Stepwise changes to a small helical binder for an RCK N-terminal domain-containing protein

The target is an RCK N-terminal domain-containing protein from Chloroflexota, and the sequence used here may be only one domain of it. RCK domains are best known as regulatory parts of potassium channels and transporters.

Target sequence: MIPNFCQYMKTLGLKLLTPTTCSWKLLRADWINERYTLYVIVVGCGTTGIKVAEWLMASGAEVTLIEKIAEKQRLADNLLGSVVVLGDGTMIDTQNTAGTERAALFISTLSSDEDNMLACQIAKHHFEVDRTIAMSGNPDNAKLLSLLGIDIVVDVTELITEKIQSLVAPMLVEDL

The binder is a 70-residue miniprotein whose two helices face the target.

Starting binder sequence: GRRRRRRRRRRRLVKDLEALLKLLKKRIKRAREEGEEEQAEIFKFIRREMKKVYKKQKRLLKEEEEEEEE

This is the structural model for those sequences.
């Protein structure tokens, strides 16, 4: 199945610019629409990372997680089934072990905005991943991460604040 | 009102970029001390790209401060 489509992609020419990473993964998805498997890397085995990975797996994606704390890695492996690479997501060697070069999507869910930025930058520029997503806990950093080329920035504080505001606002009007 | 908020936001952005450039400098040094030359090179590349963003933001901030003096 896959080798025949790989041969077709080579003959189109456009994918030979980056045949081992971004272009190859996109063409596989676009041209093989009957059997599409998204490979996703999720950095961080905190609650958010695990929940995102669970949802992705339930949706049919192949997921690998990266976690640098061994206890967290073991807990996530018990929950999700031996899919966690132990290592620092800001390191090329760790991302290489996780197979980042074949990932269509790279999601970093760390608590450090700086580490999320670095992990996504390595995935984008060294491994040429098509789409990067970074969480940002500090609203001031969300603009910064976007300027630095992160494809999608999730402003966690803004989302939480917006939800609380929507719940509280009716109470303020009612007291009038 | 809007000009002042934009200038304050840009000052913060410039300060945050300065902190990230320092962080990357330390990470480059550590990677080289550990013999991880490929890691050091990608951090250098990222830092170089970040410097371009930093210089642009500093220039825009200077222009906005000159507008207020008028």
């Amino acid at each position: 199945m896959i080798p025949n489509f790989c041969q077709y992609m080579k003959t189109l020419g456009l994918k030979l610019l980056t045949p081992t990473t971004c272009s190859w993964k996109l063409l596989r998805a676009d041209w093989i629409n009957e059997r599409y498997t998204l490979y996703v890397i999720v950095v961080g085995c905190g609650t958010t990372g695990i929940k995102v990975a669970e949802w992705l797996m339930a949706s049919g994606a192949e997921v690998t997680l990266i976690e640098k704390i061994a206890e967290k890695q073991r807990l996530a492996d018990n929950l999700l089934g031996s899919v966690v690479v132990l290592g620092d997501g800001t390191m090329i060697d760790t991302q290489n072990t996780a197979g980042t070069e074949r990932a269509a999507l790279f999601i970093s869910t760390l608590s450090s905005d700086e580490d999320n930025m670095l992990a996504c930058q390595i995935a984008k520029h060294h491994f040429e991943v098509d789409r990067t997503i970074a969480m940002s806990g500090n609203p001031d950093n969300a603009k910064l991460l976007s300027l630095l080329g992160i494809d999608i920035v999730v402003d966690v504080t803004e989302l939480i604040t917006e939800k609380i505001q929507s719940l509280v606002a009716p109470m303020l009007v009612e007291d009038l | 009102g809007r000009r002042r908020r934009r200038r304050r936001r840009r000052r913060r952005l410039v300060k945050d970029l300065e902190a990230l450039l320092k962080l990357l400098k330390k990470r480059i040094k550590r990677a080289r001390e550990e013999g991880e030359e490929e890691q050091a090179e990608i951090f250098k590349f990222i830092r170089r790209e970040m410097k371009k963003v930093y210089k642009k933001q500093k220039r825009l901030l200077k222009e906005e401060e000159e507008e207020e003096e008028e």

Every structure and every change in binding described here is computed; nothing has been measured in a lab.

The site on the target is mostly helical. It has a greasy strip (I92, M117, L118, I122, L144, L147, L148), acidic residues beside it (D93, E114, D115, D140), two histidines (H125, H126), and a loop around T90 and M91. In the starting model, binder helix 1 lays L13, L17, L20, L23 and L24 along this surface, while R12 pairs with target D140 and R27 with target D115. Binder helix 2 adds I42, F43, F45, I46, M50 and V53, and the side chain of Q39 hydrogen-bonds to the target backbone at T90 and I92. This design is the first current lead, and each step is compared with the lead of its moment.

The first step is L23Y, in the middle of helix 1. Relative to the current lead, L23Y is predicted not to alter the association with the target. L23 rests against target E114. Y23 keeps that contact, reaches L118 and adds a hydrogen bond to D115. Elsewhere, binder E38 loses I92 and I42 loses I122, which may offset the gain. The lead stays as it was, with L23.

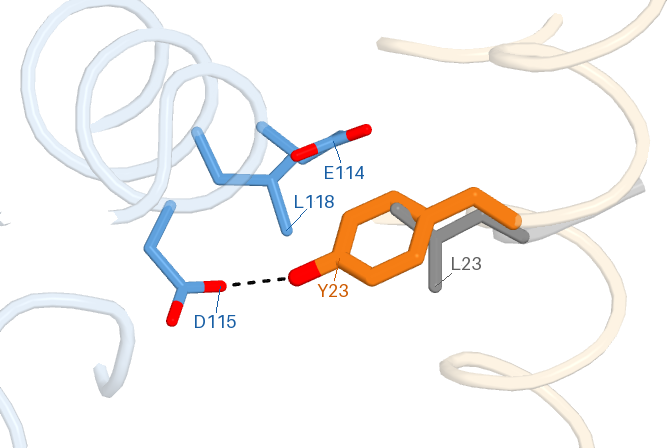
Close-up of L23Y, with the old side chain in gray, the new one in orange and target residues E114, D115 and L118 in blue. Each close-up shows one of several predicted models, with close polar atoms joined by dashes; some don't hold up in repeat predictions, and the text doesn't count them.

The next step is G1S, at the binder's first residue, in a loop. Once G1S is introduced, the interaction between this binder and the target is predicted to persist unaltered. Neither glycine nor serine has a lasting contact with the target, so a small polar side chain here probably has nothing to act on. The lead keeps G1.

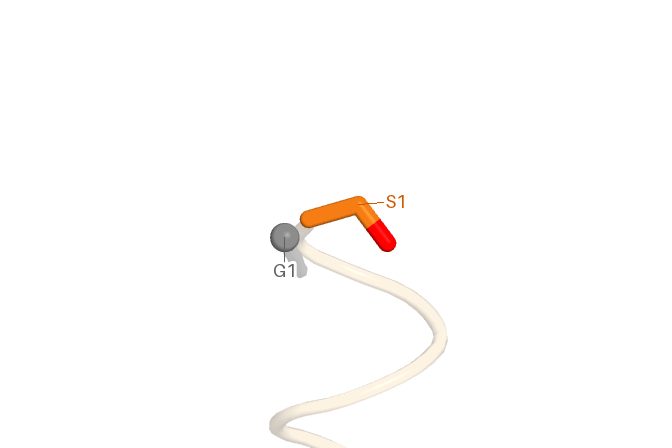
Close-up of G1S, where no target residue is close enough to be drawn.

Next comes D16K, on helix 1. D16K is predicted to leave the hold of the binder on the target tighter than the current lead's. D16 only grazes target N141 and L144. K16 lies against D140 and hydrogen-bonds to N141. A likely reason is charge: an acid near the acidic D140 gives way to a base. D16K is carried forward, and the lead now has K16.

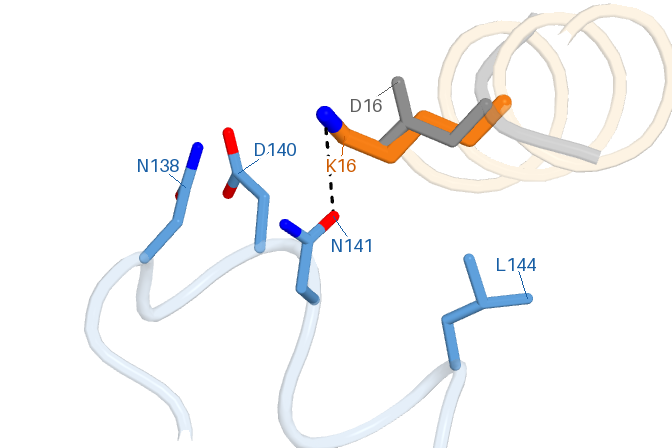
Close-up of D16K, with target residues N138, D140, N141 and L144.

The next step joins three mutations, L17F/Q39E/I46V. Together they are likely, relative to the current lead, to be severely detrimental to binding the target. In the lead, L17 sits on target L144, the side chain of Q39 bonds to the backbone of T90 and I92, and I46 sits on Q121. With the trio in place, the model no longer settles on a reliable arrangement, so the new contacts cannot be read. The new charge at position 39 is one plausible cause, but the trio does not separate it from the other two. None is kept.

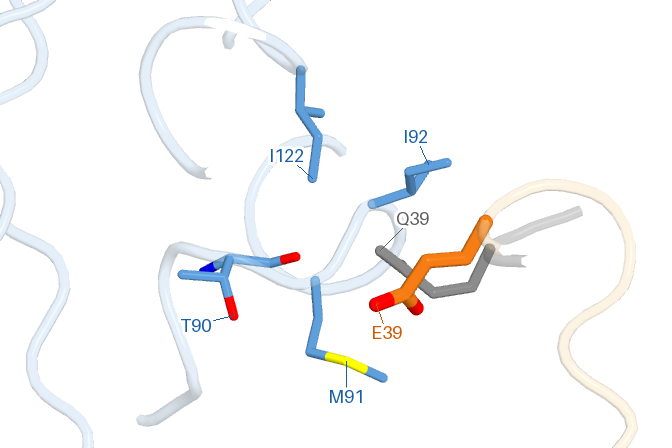
Close-up of Q39E, with target residues T90, M91, I92 and I122.

Another trio follows, L17A/L23Y/I42M. Relative to the current lead, L17A/L23Y/I42M is predicted to strengthen the association with the target. A17 still touches L144 with a much smaller side chain. Y23 again meets E114 and L118 and bonds to D115. M42 keeps I92 and I122 but gives up H126. Since L23Y alone made no difference in the starting design, the gain may depend on L17A, I42M or the combination; the contacts do not say which. All three are carried forward, so the lead now holds K16, A17, Y23 and M42.

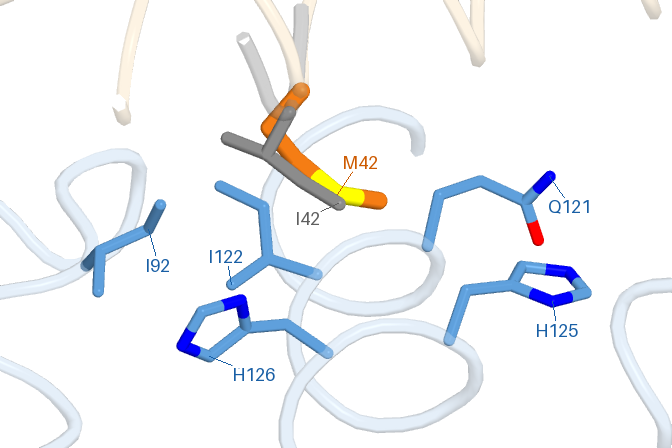
Close-up of I42M, with target residues I92, Q121, I122, H125 and H126.

Now R9L/A17S/E49I is applied to that lead. Once R9L/A17S/E49I is introduced, the interaction between this binder and the target is predicted to weaken. R9, near the start of helix 1, forms a salt bridge with target D140, and L9 has no lasting contact. S17 only brushes L144. I49, on helix 2, gains H125, where E49 made little contact with L148. The lost charge pair at D140 may outweigh the new greasy contact, though the three changes are not separated. The lead is unchanged.

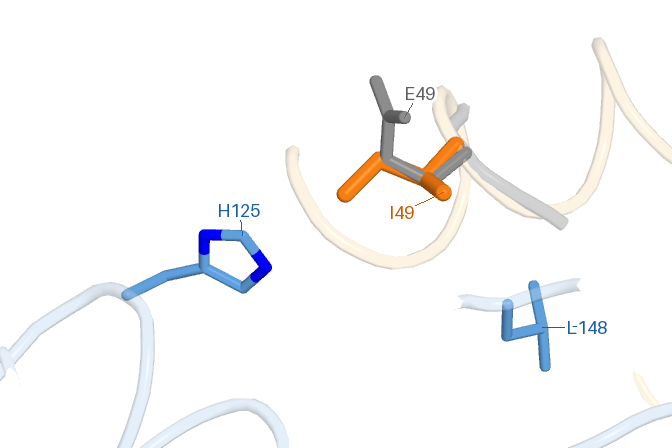
Close-up of E49I, with target residues H125 and L148.

The next step is L13M, on helix 1. L13M is predicted to leave the hold of the binder on the target as it was in the current lead. Both L13 and M13 lie against target D140, K143 and L144. The two side chains are similarly sized and nonpolar, which probably explains why the swap matters so little. The lead keeps L13.

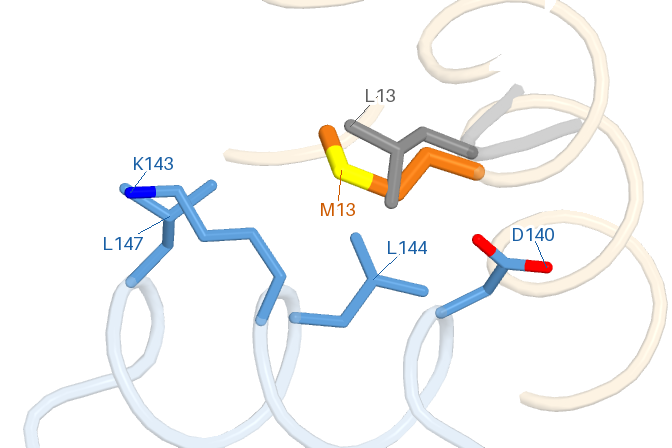
Close-up of L13M, with target residues D140, K143, L144 and L147.

On helix 2, the next step is M42L. M42L is likely, relative to the current lead, to be neutral for binding the target. L42 keeps I122 but loses I92. Nearby, binder R27 exchanges its salt bridge with D115 for a hydrogen bond to the backbone of T90, while Q39 loses its own bond there. One nonpolar side chain replaces another, and the small losses and gains seem to balance. M42 stays in the lead.

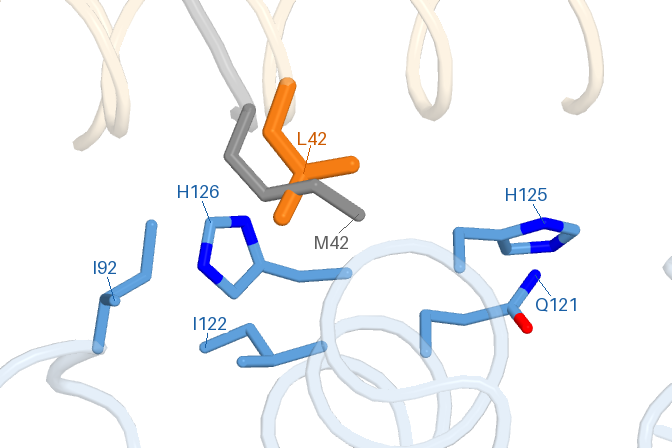
Close-up of M42L, with target residues I92, Q121, I122, H125 and H126.

The trio R12E/Y23L/F45E comes next. Relative to the current lead, R12E/Y23L/F45E is predicted to weaken the association with the target. R12 pairs with target D140, whereas E12 brings a second negative charge close to it. L23 keeps E114 but loses L118 and the bond to D115. F45, on helix 2, covers H125, and E45 has no lasting contact. Repulsion at D140 is a likely contributor, but its share cannot be isolated. None is kept.

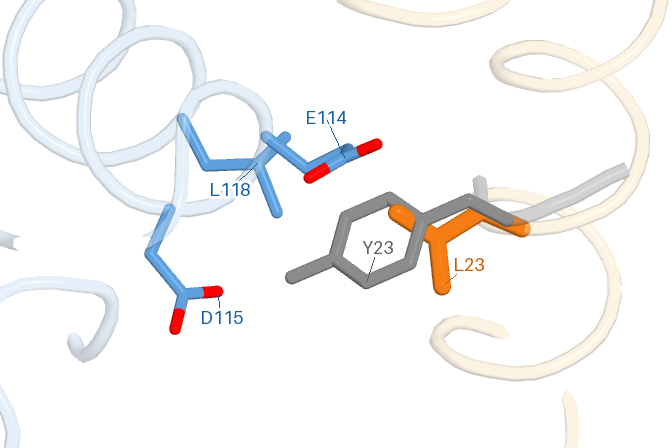
Close-up of Y23L, with target residues E114, D115 and L118.

The next step is R9A/K16M/Y23E. Once R9A/K16M/Y23E is introduced, the interaction between this binder and the target is predicted to weaken. A9 loses the salt bridge with D140. M16 grazes the same residues as K16 (N138, D140, N141 and L144) but without its charge. E23 loses L118 and D115 and sits as an acid beside the acidic E114. All three changes make the binder less positive near target acids, a plausible shared reason. The lead is unchanged.

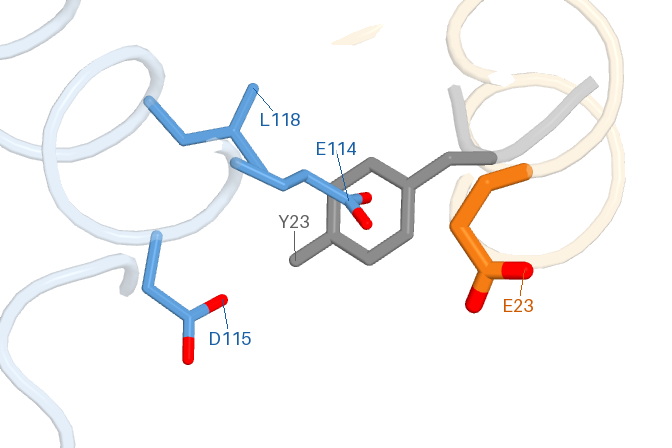
Close-up of Y23E, with target residues E114, D115 and L118.

Next is K16D/Y23L/F45K. K16D/Y23L/F45K is predicted to leave the hold of the binder on the target looser than the current lead's. D16 restores the starting residue and again puts an acid close to D140. L23 drops the bond to D115, and K45 loses the contact with H125. The result fits the idea that an acid suits position 16 poorly, but the other two changes may share the cost. The lead keeps K16, Y23 and F45.

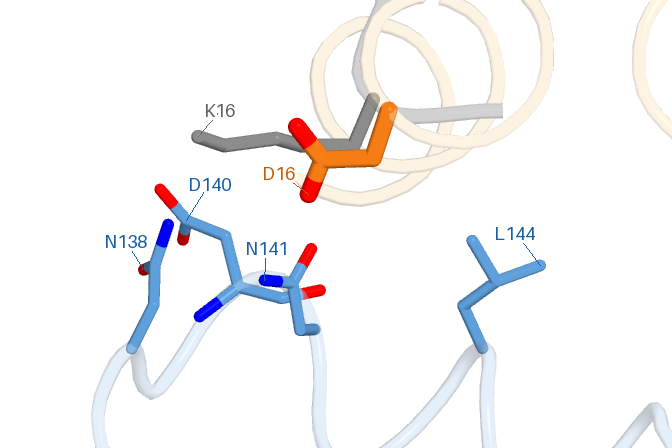
Close-up of K16D, with target residues N138, D140, N141 and L144.

The next trio is K16R/R27H/E38R. K16R/R27H/E38R is likely, relative to the current lead, to be neutral for binding the target. R16 gains a salt bridge with E114 and a hydrogen bond to N141. H27 gives up the salt bridge with D115 and the bond to T90, leaving only light contact with L118. R38, on helix 2, keeps I92, loses H126 and pairs with D93. Charge pairs gained in two places may make up for the one lost. The lead is unchanged.

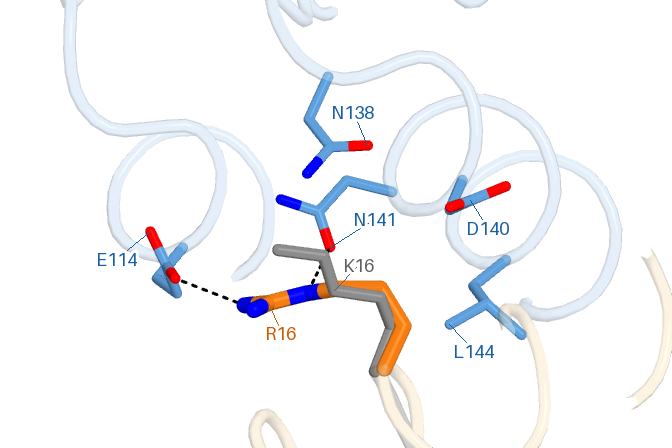
Close-up of K16R, with target residues E114, N138, D140, N141 and L144.

R12Y/K16N/F45H follows. Relative to the current lead, R12Y/K16N/F45H is predicted not to alter the association with the target. Y12 loses the salt bridge and only skims D140, N16 settles against D140, and H45 has a lighter touch on H125 than F45. None of the new side chains brings a negative charge to D140, which may be why the trio is tolerated. The lead stays as it was.

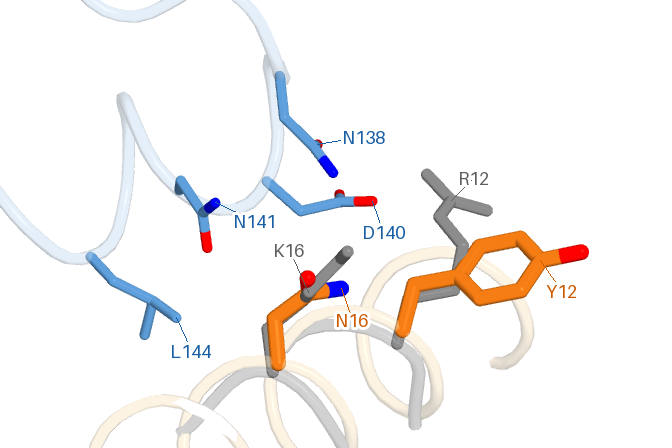
Close-up of K16N and R12Y, with target residues N138, D140, N141 and L144.

The next step is a single mutation, A17V. Once A17V is introduced, the interaction between this binder and the target is predicted to weaken. V17 still meets L144, but binder L13 loses D140 and K143. The extra bulk at position 17 may disturb how its neighbors sit. The lead keeps A17.

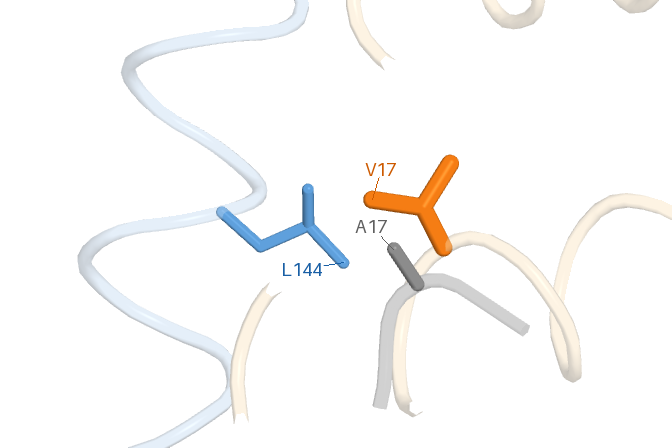
Close-up of A17V, with target residue L144.

Then comes Y23L/Q39P/M42E. Y23L/Q39P/M42E is predicted to leave the hold of the binder on the target far looser than the current lead's. As with the earlier trio that changed Q39, no dependable arrangement emerges. Proline tends to disrupt a helix and cannot supply glutamine's side-chain bonds to T90 and I92, while E42 would put a charge where M42 meets the greasy I92 and I122. Either could be responsible. None is kept.

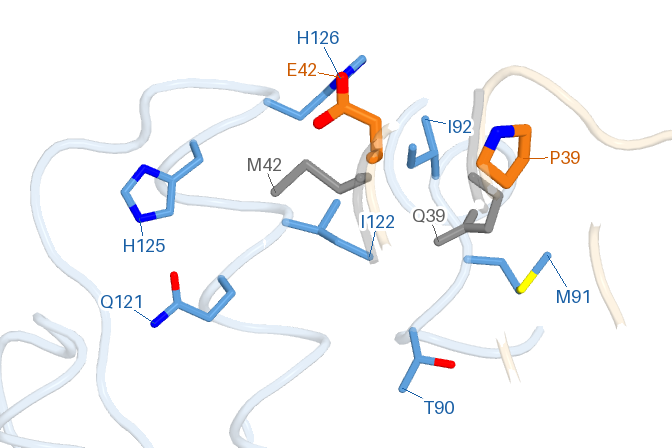
Close-up of M42E and Q39P, with target residues T90, M91, I92, Q121, I122, H125 and H126.

The best design overall is therefore the starting binder with D16K/L17A/L23Y/I42M, predicted to bind better than the start.

Final binder sequence: GRRRRRRRRRRRLVKKAEALLKYLKKRIKRAREEGEEEQAEMFKFIRREMKKVYKKQKRLLKEEEEEEEE

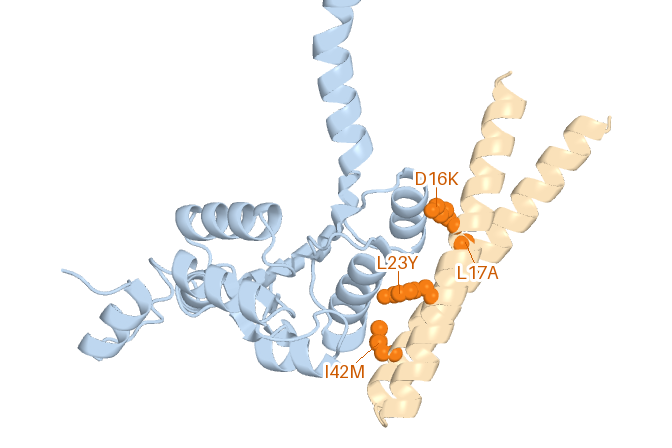
The whole final complex, with the target in pale blue, the binder in pale orange and the side chains that differ from the start as orange spheres.

What does this target want from a binder? Around target D140, the predictions favor positive or neutral side chains. Lysine at 16 beats aspartate when tested alone, and arginine or asparagine there appears in neutral trios. Arginine is the safer choice at 9, since both trios that remove it lose ground. At 12, tyrosine is tolerated within a trio, while glutamate appears in a weaker one.

Along the greasy strip, the predictions favor nonpolar side chains: leucine or methionine at 13 and 42, with L20, L24, F43, M50 and V53 completing the surface. Position 17 favors small alanine over valine. At 23, tyrosine reaches D115 and L118, but its own benefit is unproven. At 45, phenylalanine covers H125; histidine is tolerated in a trio, whereas both trios with a charged residue there weaken.

Q39 deserves the most caution. Its side chain holds the backbone at T90 and I92, and both trios that replace it lose a dependable model, though neither proves that Q39 alone is to blame. The predictions favor keeping it, and avoiding new acids near D140 or E114, charge against I92 and I122, and proline within the helices.